Designing a nanobody against a RelE/ParE family toxin

The nanobody covers a largely helical patch of its target, where tryptophan and valine lie beside charged arginine and aspartate side chains. The target is a type II toxin-antitoxin system RelE/ParE family toxin from Gammaproteobacteria.

Target sequence: MKTVVETENFEKKSNKIWTESEKEDFITWIAVRYKDGDVISGAQGVRKVRWRQGHSGKSGGVRVIYFNYLDDGEVWLLDIYPKNQQDNIKPTDAKKLKGDAK

Starting nanobody: QVQLVESGGGLVQAGGSLRLSCAASRSDVTMKIVGWYRQAPGKQRELVADIIGGRYILYADSVKGRFTIARDNAKNTAYLQMNSLKPEDTAVYYCNALVVSYPRAVLWGQGTQVTVSS

The predicted pose of the binder on its target:
């Protein structure tokens, strides 16, 4: 399992979207499944993954943007947004999120 | 020491069904996250279905509506019901689980072959 690190941006946004229990379920899952998110082309290894949110949306869930720091054994949670509010993150924005997280 | 044991694979005609099982080899462990991956010849292994906490379930788009993952906590076993099978579903299917007991570990099964003939 990987250590999961929340950025300030992710923490603020996820607290508006998820209950504590929902956040814990996701964090446990991504700590094991960090290799299974889609690599965002042109974003230097930044990944996205879909996560269904049981009480929040009609047909949607959320997208989580993250990066695997393999040398540190860490998964950094960079951003979250409801799928019905944003289709896809731009590669340049994903890259910026990774750069800003340091 | 702890192993995941898959069963239920085999040869089936297109349109048929199979049920895969994944069980921990010891009764004193709990599978907290259980997922099924598959790998077809010449392709990368892909996550097909996943279940965590008894509430969250994820399916690959290619199997939605045809495959169902379920868990029986009393038997420490997870199931993948595969209906309306297609030749494209032909692969080795692997169980992967987070086992929580002493010690905590992520484990792979050895795989079970599923072959769907046209």
């Amino acid at each position: 399992m990987k250590t999961v690190v929340e950025t300030e941006n992710f923490e603020k946004k996820s607290n508006k979207i998820w209950t504590e229990s929902e956040k814990e379920d996701f964090i446990t899952w991504i700590a094991v499944r960090y290799k299974d998110g889609d690599v965002i082309s042109g974003a230097q290894g930044v990944r996205k993954v879909r996560w269904r949110q049981g009480h929040s949306g009609k047909s949607g869930g959320v997208r989580v943007i993250y990066f695997n720091y393999l040398d540190d054994g860490e998964v950094w949670l960079l951003d979250i947004y409801p799928k019905n509010q944003q289709d896809n993150i731009k590669p340049t924005d994903a890259k910026k999120l990774k750069g800003d997280a340091k | 020491q702890v192993q995941l044991v898959e069963s239920g694979g085999g040869l089936v005609q297109a349109g048929g069904s199979l049920r895969l099982s994944c069980a921990a080899s010891r009764s004193d462990v709990t599978m907290k996250i259980v997922g099924w991956y598959r790998q077809a010849p010449g392709k990368q292994r892909e996550l097909v279905a996943d279940i965590i906490g008894g509430r969250y379930i994820l399916y690959a788009d290619s199997v939605k509506g045809r495959f169902t993952i379920a868990r029986d906590n009393a038997k420490n076993t997870a199931y993948l019901q595969m209906n309306s099978l297609k030749p494209e579903d032909t692969a080795v299917y692997y169980c992967n689980a987070l086992v929580v007991s002493y010690p905590r570990a992520v484990l792979w099964g050895q795989g079970t072959q599923v072959t769907v003939s046209s």

All structures and outcomes here are computed, and none has been confirmed by experiment. Numbering is sequential along each chain, and CDR1 to CDR3 are the binder's variable loops. Each candidate is compared with its parent, the best design so far.

1. Problem: Does predicted affinity rise or fall with I to L at position 52 and V to Y at position 106? Solution: It falls sharply, and the parent stays. Binder I52 in CDR2 rests on target W29, and binder V106 in CDR3 on target V32. Tyrosine may be too bulky there, but the candidate has no reliable pose to confirm this.

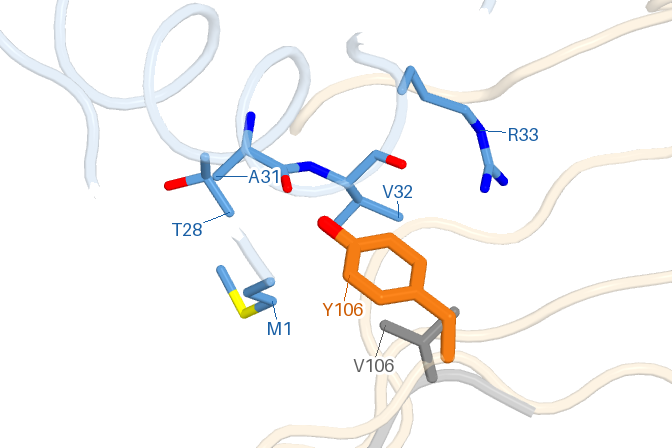
V to Y at position 106, overlaid on the parent's pose near target M1 and V32, with the old side chain gray, the new one orange and target residues blue. Each close-up shows one of several predicted models, with close polar atoms joined by dashes; the text counts only contacts that most of the models share.

2. Problem: Do Y to L at position 56 and N to Y at position 96 make the modelled association less stable? Solution: Yes, much less stable. Binder Y56 in CDR2 lies against target W51 and R52, while binder N96 in CDR3 hydrogen-bonds to target R33. The new contacts are uncertain, but a large ring may be unable to reproduce asparagine's bonds.

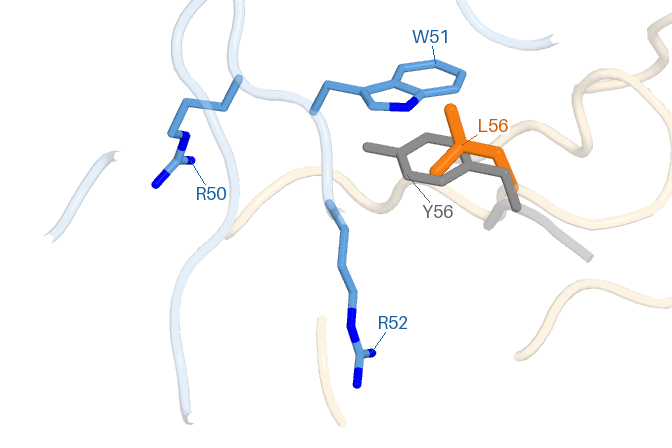
Y to L at position 56, overlaid near target R50, W51 and R52.

3. Problem: Is a tighter hold predicted with D to R at position 50 and I to R at position 52? Solution: Seemingly not; the predicted grip loosens greatly. Binder D50 in CDR2 forms a salt bridge with target R33 and a hydrogen bond with target W29. Two arginines plausibly turn that attraction into repulsion, though no dependable pose emerges.

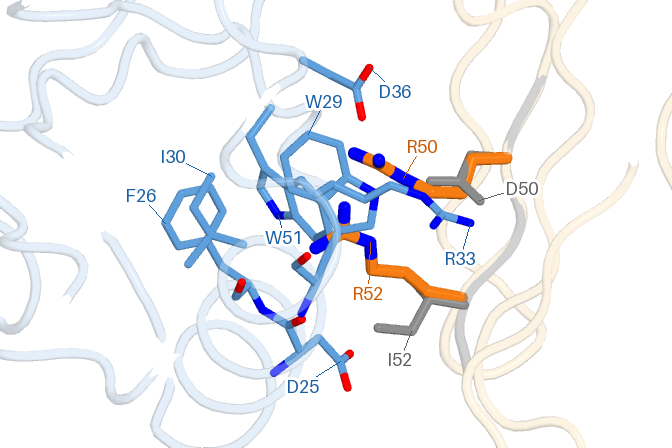
D to R at position 50 and I to R at position 52, overlaid near target D25, W29 and R33.

4. Problem: Is affinity gained or lost with G to K at position 35 and L to I at position 58? Solution: A large loss is predicted. Binder G35 in CDR1 grazes target R33, and binder L58 in CDR2 leans on target W29. The candidate cannot be placed reliably, but lysine could bring unwelcome bulk and positive charge beside the arginine.

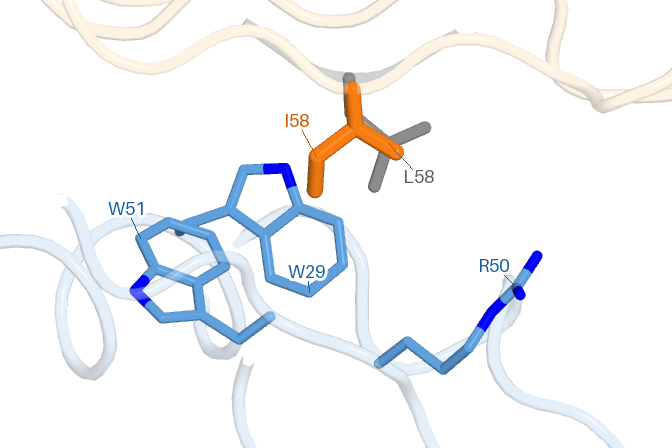
L to I at position 58, overlaid near target W29, R50 and W51.

5. Problem: Do I to V at position 52 and L to K at position 98 destabilize the complex? Solution: Yes, computed stability drops steeply, leaving the pose unresolved. Binder L98 in CDR3 sits against target V32, a nonpolar partner that probably suits lysine poorly. The shorter valine may also reach target W29 less well.

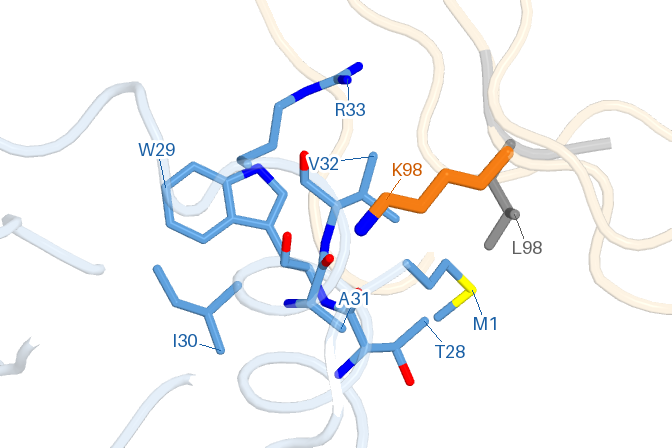
L to K at position 98, overlaid near target M1, T28 and V32.

6. Problem: Does the binder hold on more tightly with D to M at position 50 and L to N at position 98? Solution: Apparently not; its modelled grip is far looser and its placement uncertain. Methionine cannot form the salt bridge to target R33, and asparagine offers target V32 less nonpolar surface. Either could account for the loss.

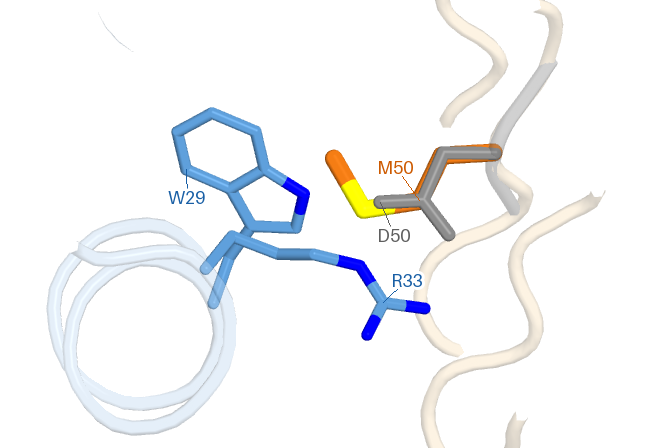
D to M at position 50, overlaid near target W29 and R33.

7. Problem: Which way does affinity move with V to I at position 34 and D to S at position 50? Solution: Predicted affinity falls, though less steeply than in the preceding candidates. Binder V34 in CDR1 only brushes target R33. Serine gives up the charge that pairs with that arginine but might still hydrogen-bond; no trustworthy pose settles this.

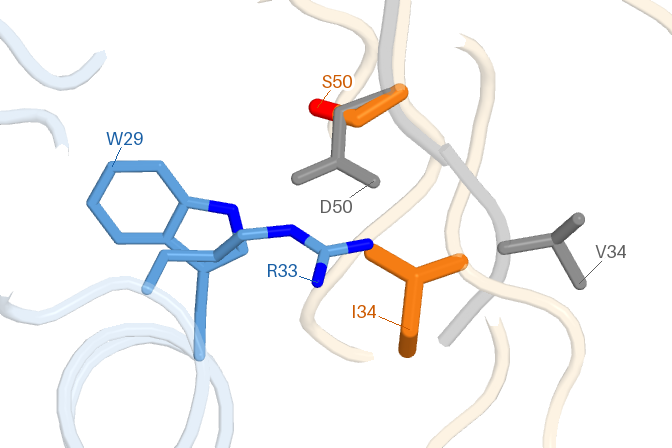
V to I at position 34 and D to S at position 50, overlaid near target W29 and R33.

8. Problem: Is association less stable with I to T at position 33 and Y to F at position 56? Solution: Yes, it is predicted to be far less stable, with no clear pose. Binder I33 in CDR1 nestles against target T28, W29 and V32, which the smaller, polar threonine may cover poorly. The hydroxyl lost at binder position 56 could also matter.

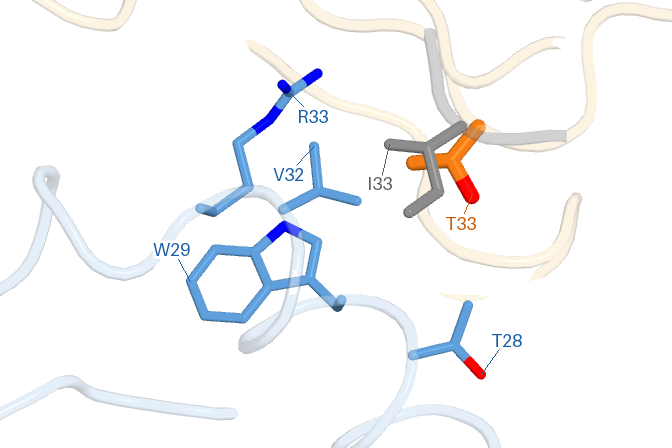
I to T at position 33, overlaid near target T28, W29 and V32.

9. Problem: Do I to F at position 33 and L to Y at position 58 tighten the hold? Solution: Seemingly not; the computed hold is much weaker. Both original side chains touch target W29. Rigid aromatic replacements may crowd that tryptophan, although their actual placement is unknown.

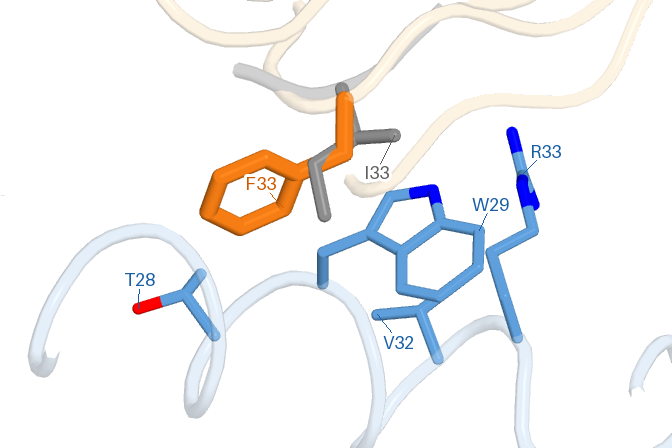
I to F at position 33, overlaid near target W29, V32 and R33.

10. Problem: Does the binder gain or lose affinity with Y to F at position 56 and N to H at position 96? Solution: It is predicted to lose a great deal, and its pose is doubtful. Phenylalanine retains a ring for target W51 and R52 but lacks the hydroxyl. Histidine may have the wrong shape to keep the hydrogen bonds to target R33.

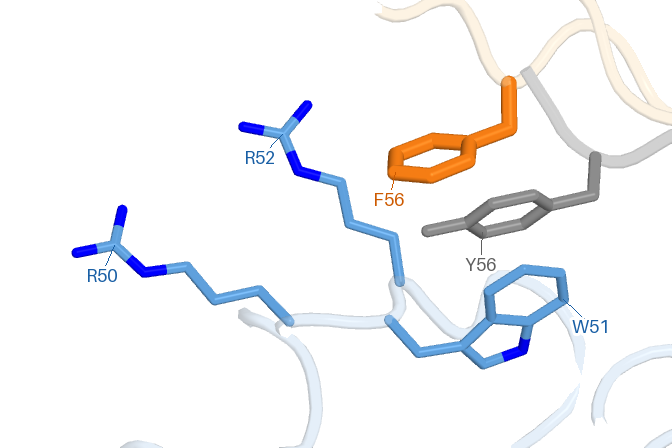
Y to F at position 56, near target R50, W51 and R52.

11. Problem: Do I to L at position 33 and R to K at position 104 make association less stable? Solution: No, modelled association becomes more stable, and both changes enter the new parent. Binder L33 keeps target W29 and V32 and trades T28 for R33, while binder K104 in CDR3 touches target M1 as arginine does. Binder I52 gains target D25, and binder I52 and L58 lose their packing against target W29. Leucine's shape may fit the helix better, but neither change can be credited alone.

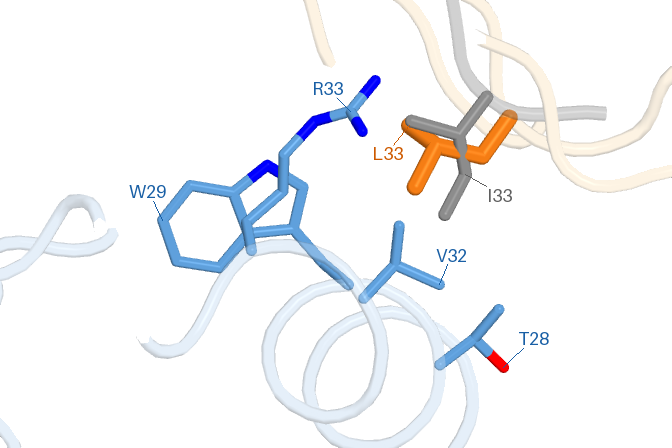
I to L at position 33, near target T28, W29, V32 and R33.

12. Problem: Is the grip tighter with D to T at position 50 and R to K at position 55? Solution: It seems not; the predicted grip slackens severely, and the parent stays. Binder R55 in CDR2 rests against target H55, and whether lysine does so is unresolved. Lysine preserves its position's charge, whereas threonine removes the charge facing target R33, a plausible source of the loss.

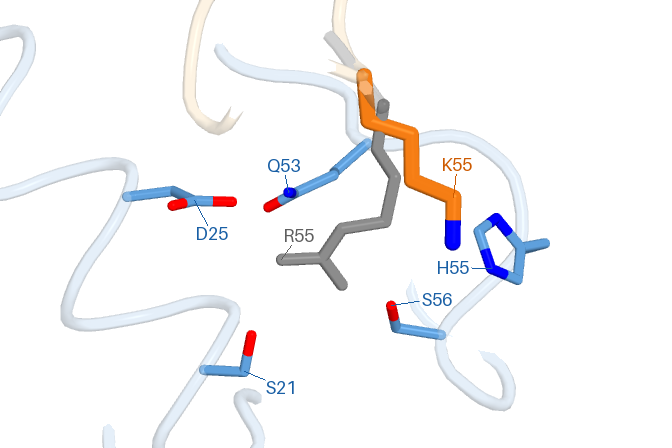
R to K at position 55, overlaid near target D25, Q53 and H55.

13. Problem: Is affinity lost or gained with I to L at position 52 and Y to L at position 56? Solution: A gain is predicted, and both changes carry forward. Binder L52 keeps target D25 but loses T28. Binder L56 gives up target W51 and R52 without finding a steady partner, and binder K32 eases off target T28. These lost contacts do not explain the gain. The same changes occur in candidates 1 and 2, suggesting that their companions or the parent matter.

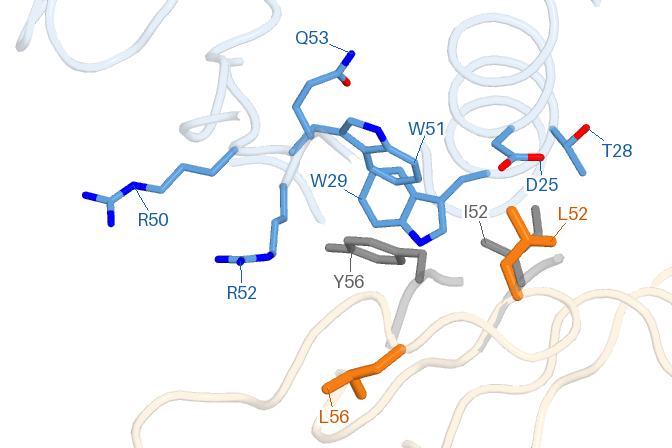
I to L at position 52 and Y to L at position 56, near target D25, T28, W51 and R52.

14. Problem: Does the complex become less stable with D to Q at position 50 and L to A at position 52? Solution: Yes, its computed stability is far lower, with no settled pose. Neutral glutamine cannot replace the salt bridge to target R33, and alanine is probably too short to reach target D25.

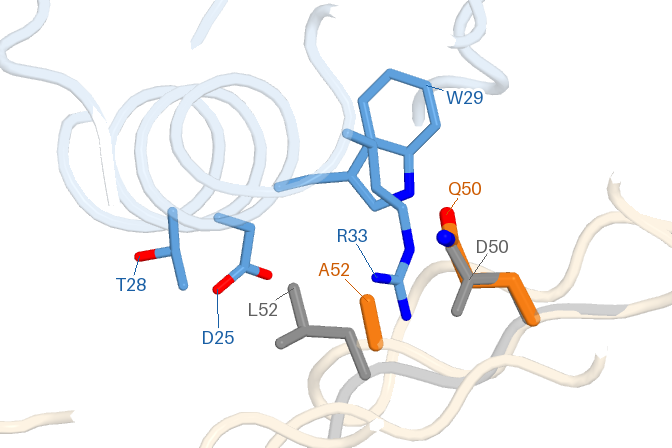
D to Q at position 50 and L to A at position 52, overlaid near target D25, W29 and R33.

15. Problem: Do G to S at position 54 and A to E at position 105 give a firmer hold? Solution: Seemingly not; the predicted grip stays similar, and the parent is kept. Neither position, in CDR2 and CDR3 respectively, contacts the target consistently before or after, which may explain the tolerance.

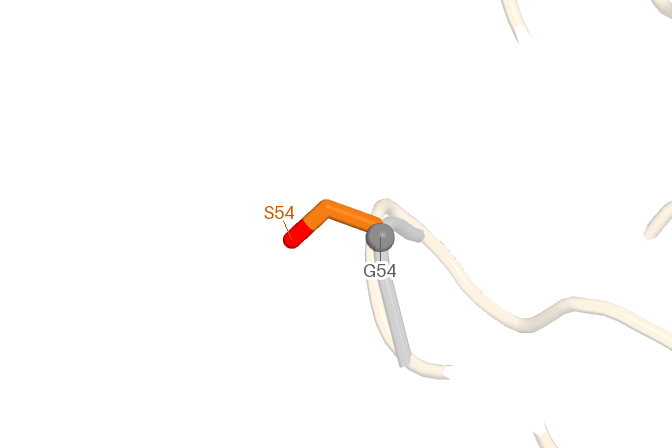
G to S at position 54, with no target residue close enough to draw.

16. Problem: Does affinity rise or fall with V to P at position 34 and R to V at position 55? Solution: Modelled affinity falls a long way, and the pose is unreliable. In this parent, binder R55 forms a salt bridge with target D25 and a hydrogen bond to the backbone of target R52. Valine's side chain can make neither, and proline may distort the binder's backbone near target R33.

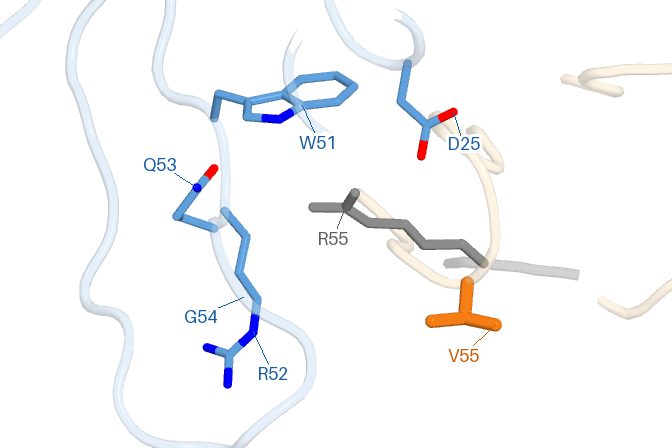
R to V at position 55, overlaid near target D25, W51 and R52.

17. Problem: Do K to L at position 32 and L to N at position 58 weaken the association? Solution: No, predicted association becomes more stable, and this candidate becomes the parent. Binder position 32 in CDR1 grazes target T28 before and after. Binder N58 keeps a faint contact with target W29 and adds one with W51. Elsewhere, binder L47 gains target R33, binder L56 gains target D25, and binder I57 leaves target W29 and W51. The benefit may therefore come from a shift in how the binder sits.

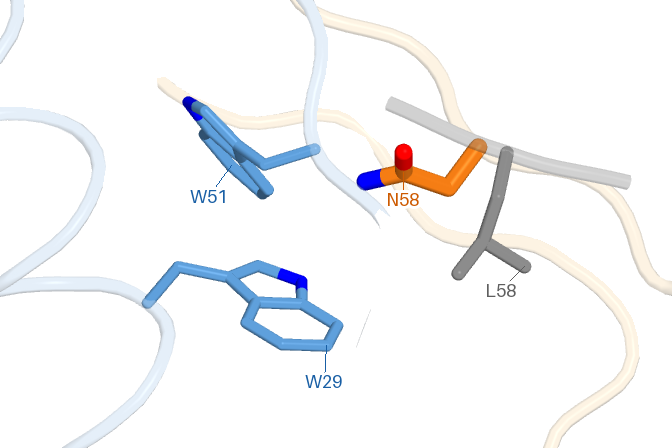
L to N at position 58, near target W29 and W51.

18. Problem: Does the binder grip more tightly with G to S at position 54 and S to R at position 101? Solution: Apparently not; the computed grip is much looser, and the parent stays. Neither original residue has a steady target partner and the new pose is uncertain, so contacts offer no explanation. Serine at 54 is tolerated in candidate 15, which casts suspicion on the CDR3 arginine without isolating it.

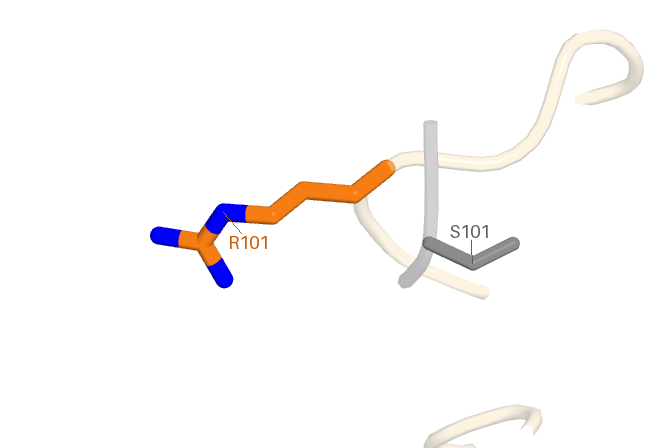
S to R at position 101, overlaid on the parent's pose, with no target residue close enough to draw.

The best design is candidate 17: QVQLVESGGGLVQAGGSLRLSCAASRSDVTMLLVGWYRQAPGKQRELVADILGGRLINYADSVKGRFTIARDNAKNTAYLQMNSLKPEDTAVYYCNALVVSYPKAVLWGQGTQVTVSS

It differs from the start by L at positions 32, 33, 52 and 56, N at 58 and K at 104. Its predicted binding is far better, and its modelled interface is moderately confident.

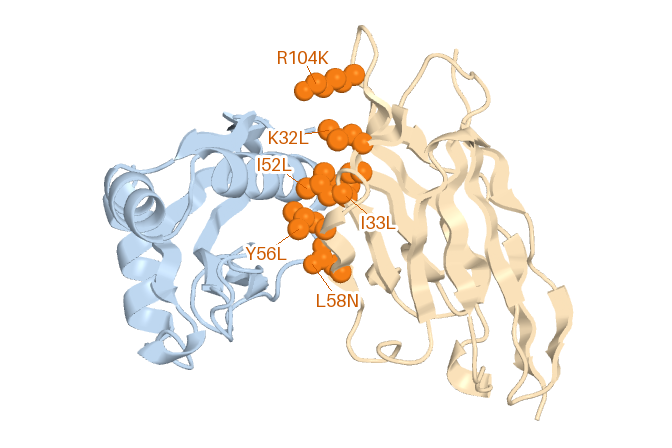
The whole final complex, with the target pale blue, the binder pale orange and side chains that differ from the start as orange spheres.

The predictions favor a binder organized around target W29, V32 and R33. Binder D50 supplies a short acidic side chain for target W29 and R33, and binder N96 a compact amide for target R33. Aliphatic binder residues L33, L98 and V106 cover target V32. From the binder's framework, Y37 and L47 lie against target R33, with the tyrosine also hydrogen-bonding to target D36. Target D25 receives a positive partner in binder R55 and packing from binder L52 and L56.

The predictions argue against replacing binder D50 or N96, putting polar residues at 33 or 98, or placing aromatic rings at 33 or 106. They also counsel caution with proline at 34, added positive charge at 35 or 101, and loss of binder R55. Every change is tested in a pair, so these preferences remain inferences about individual positions.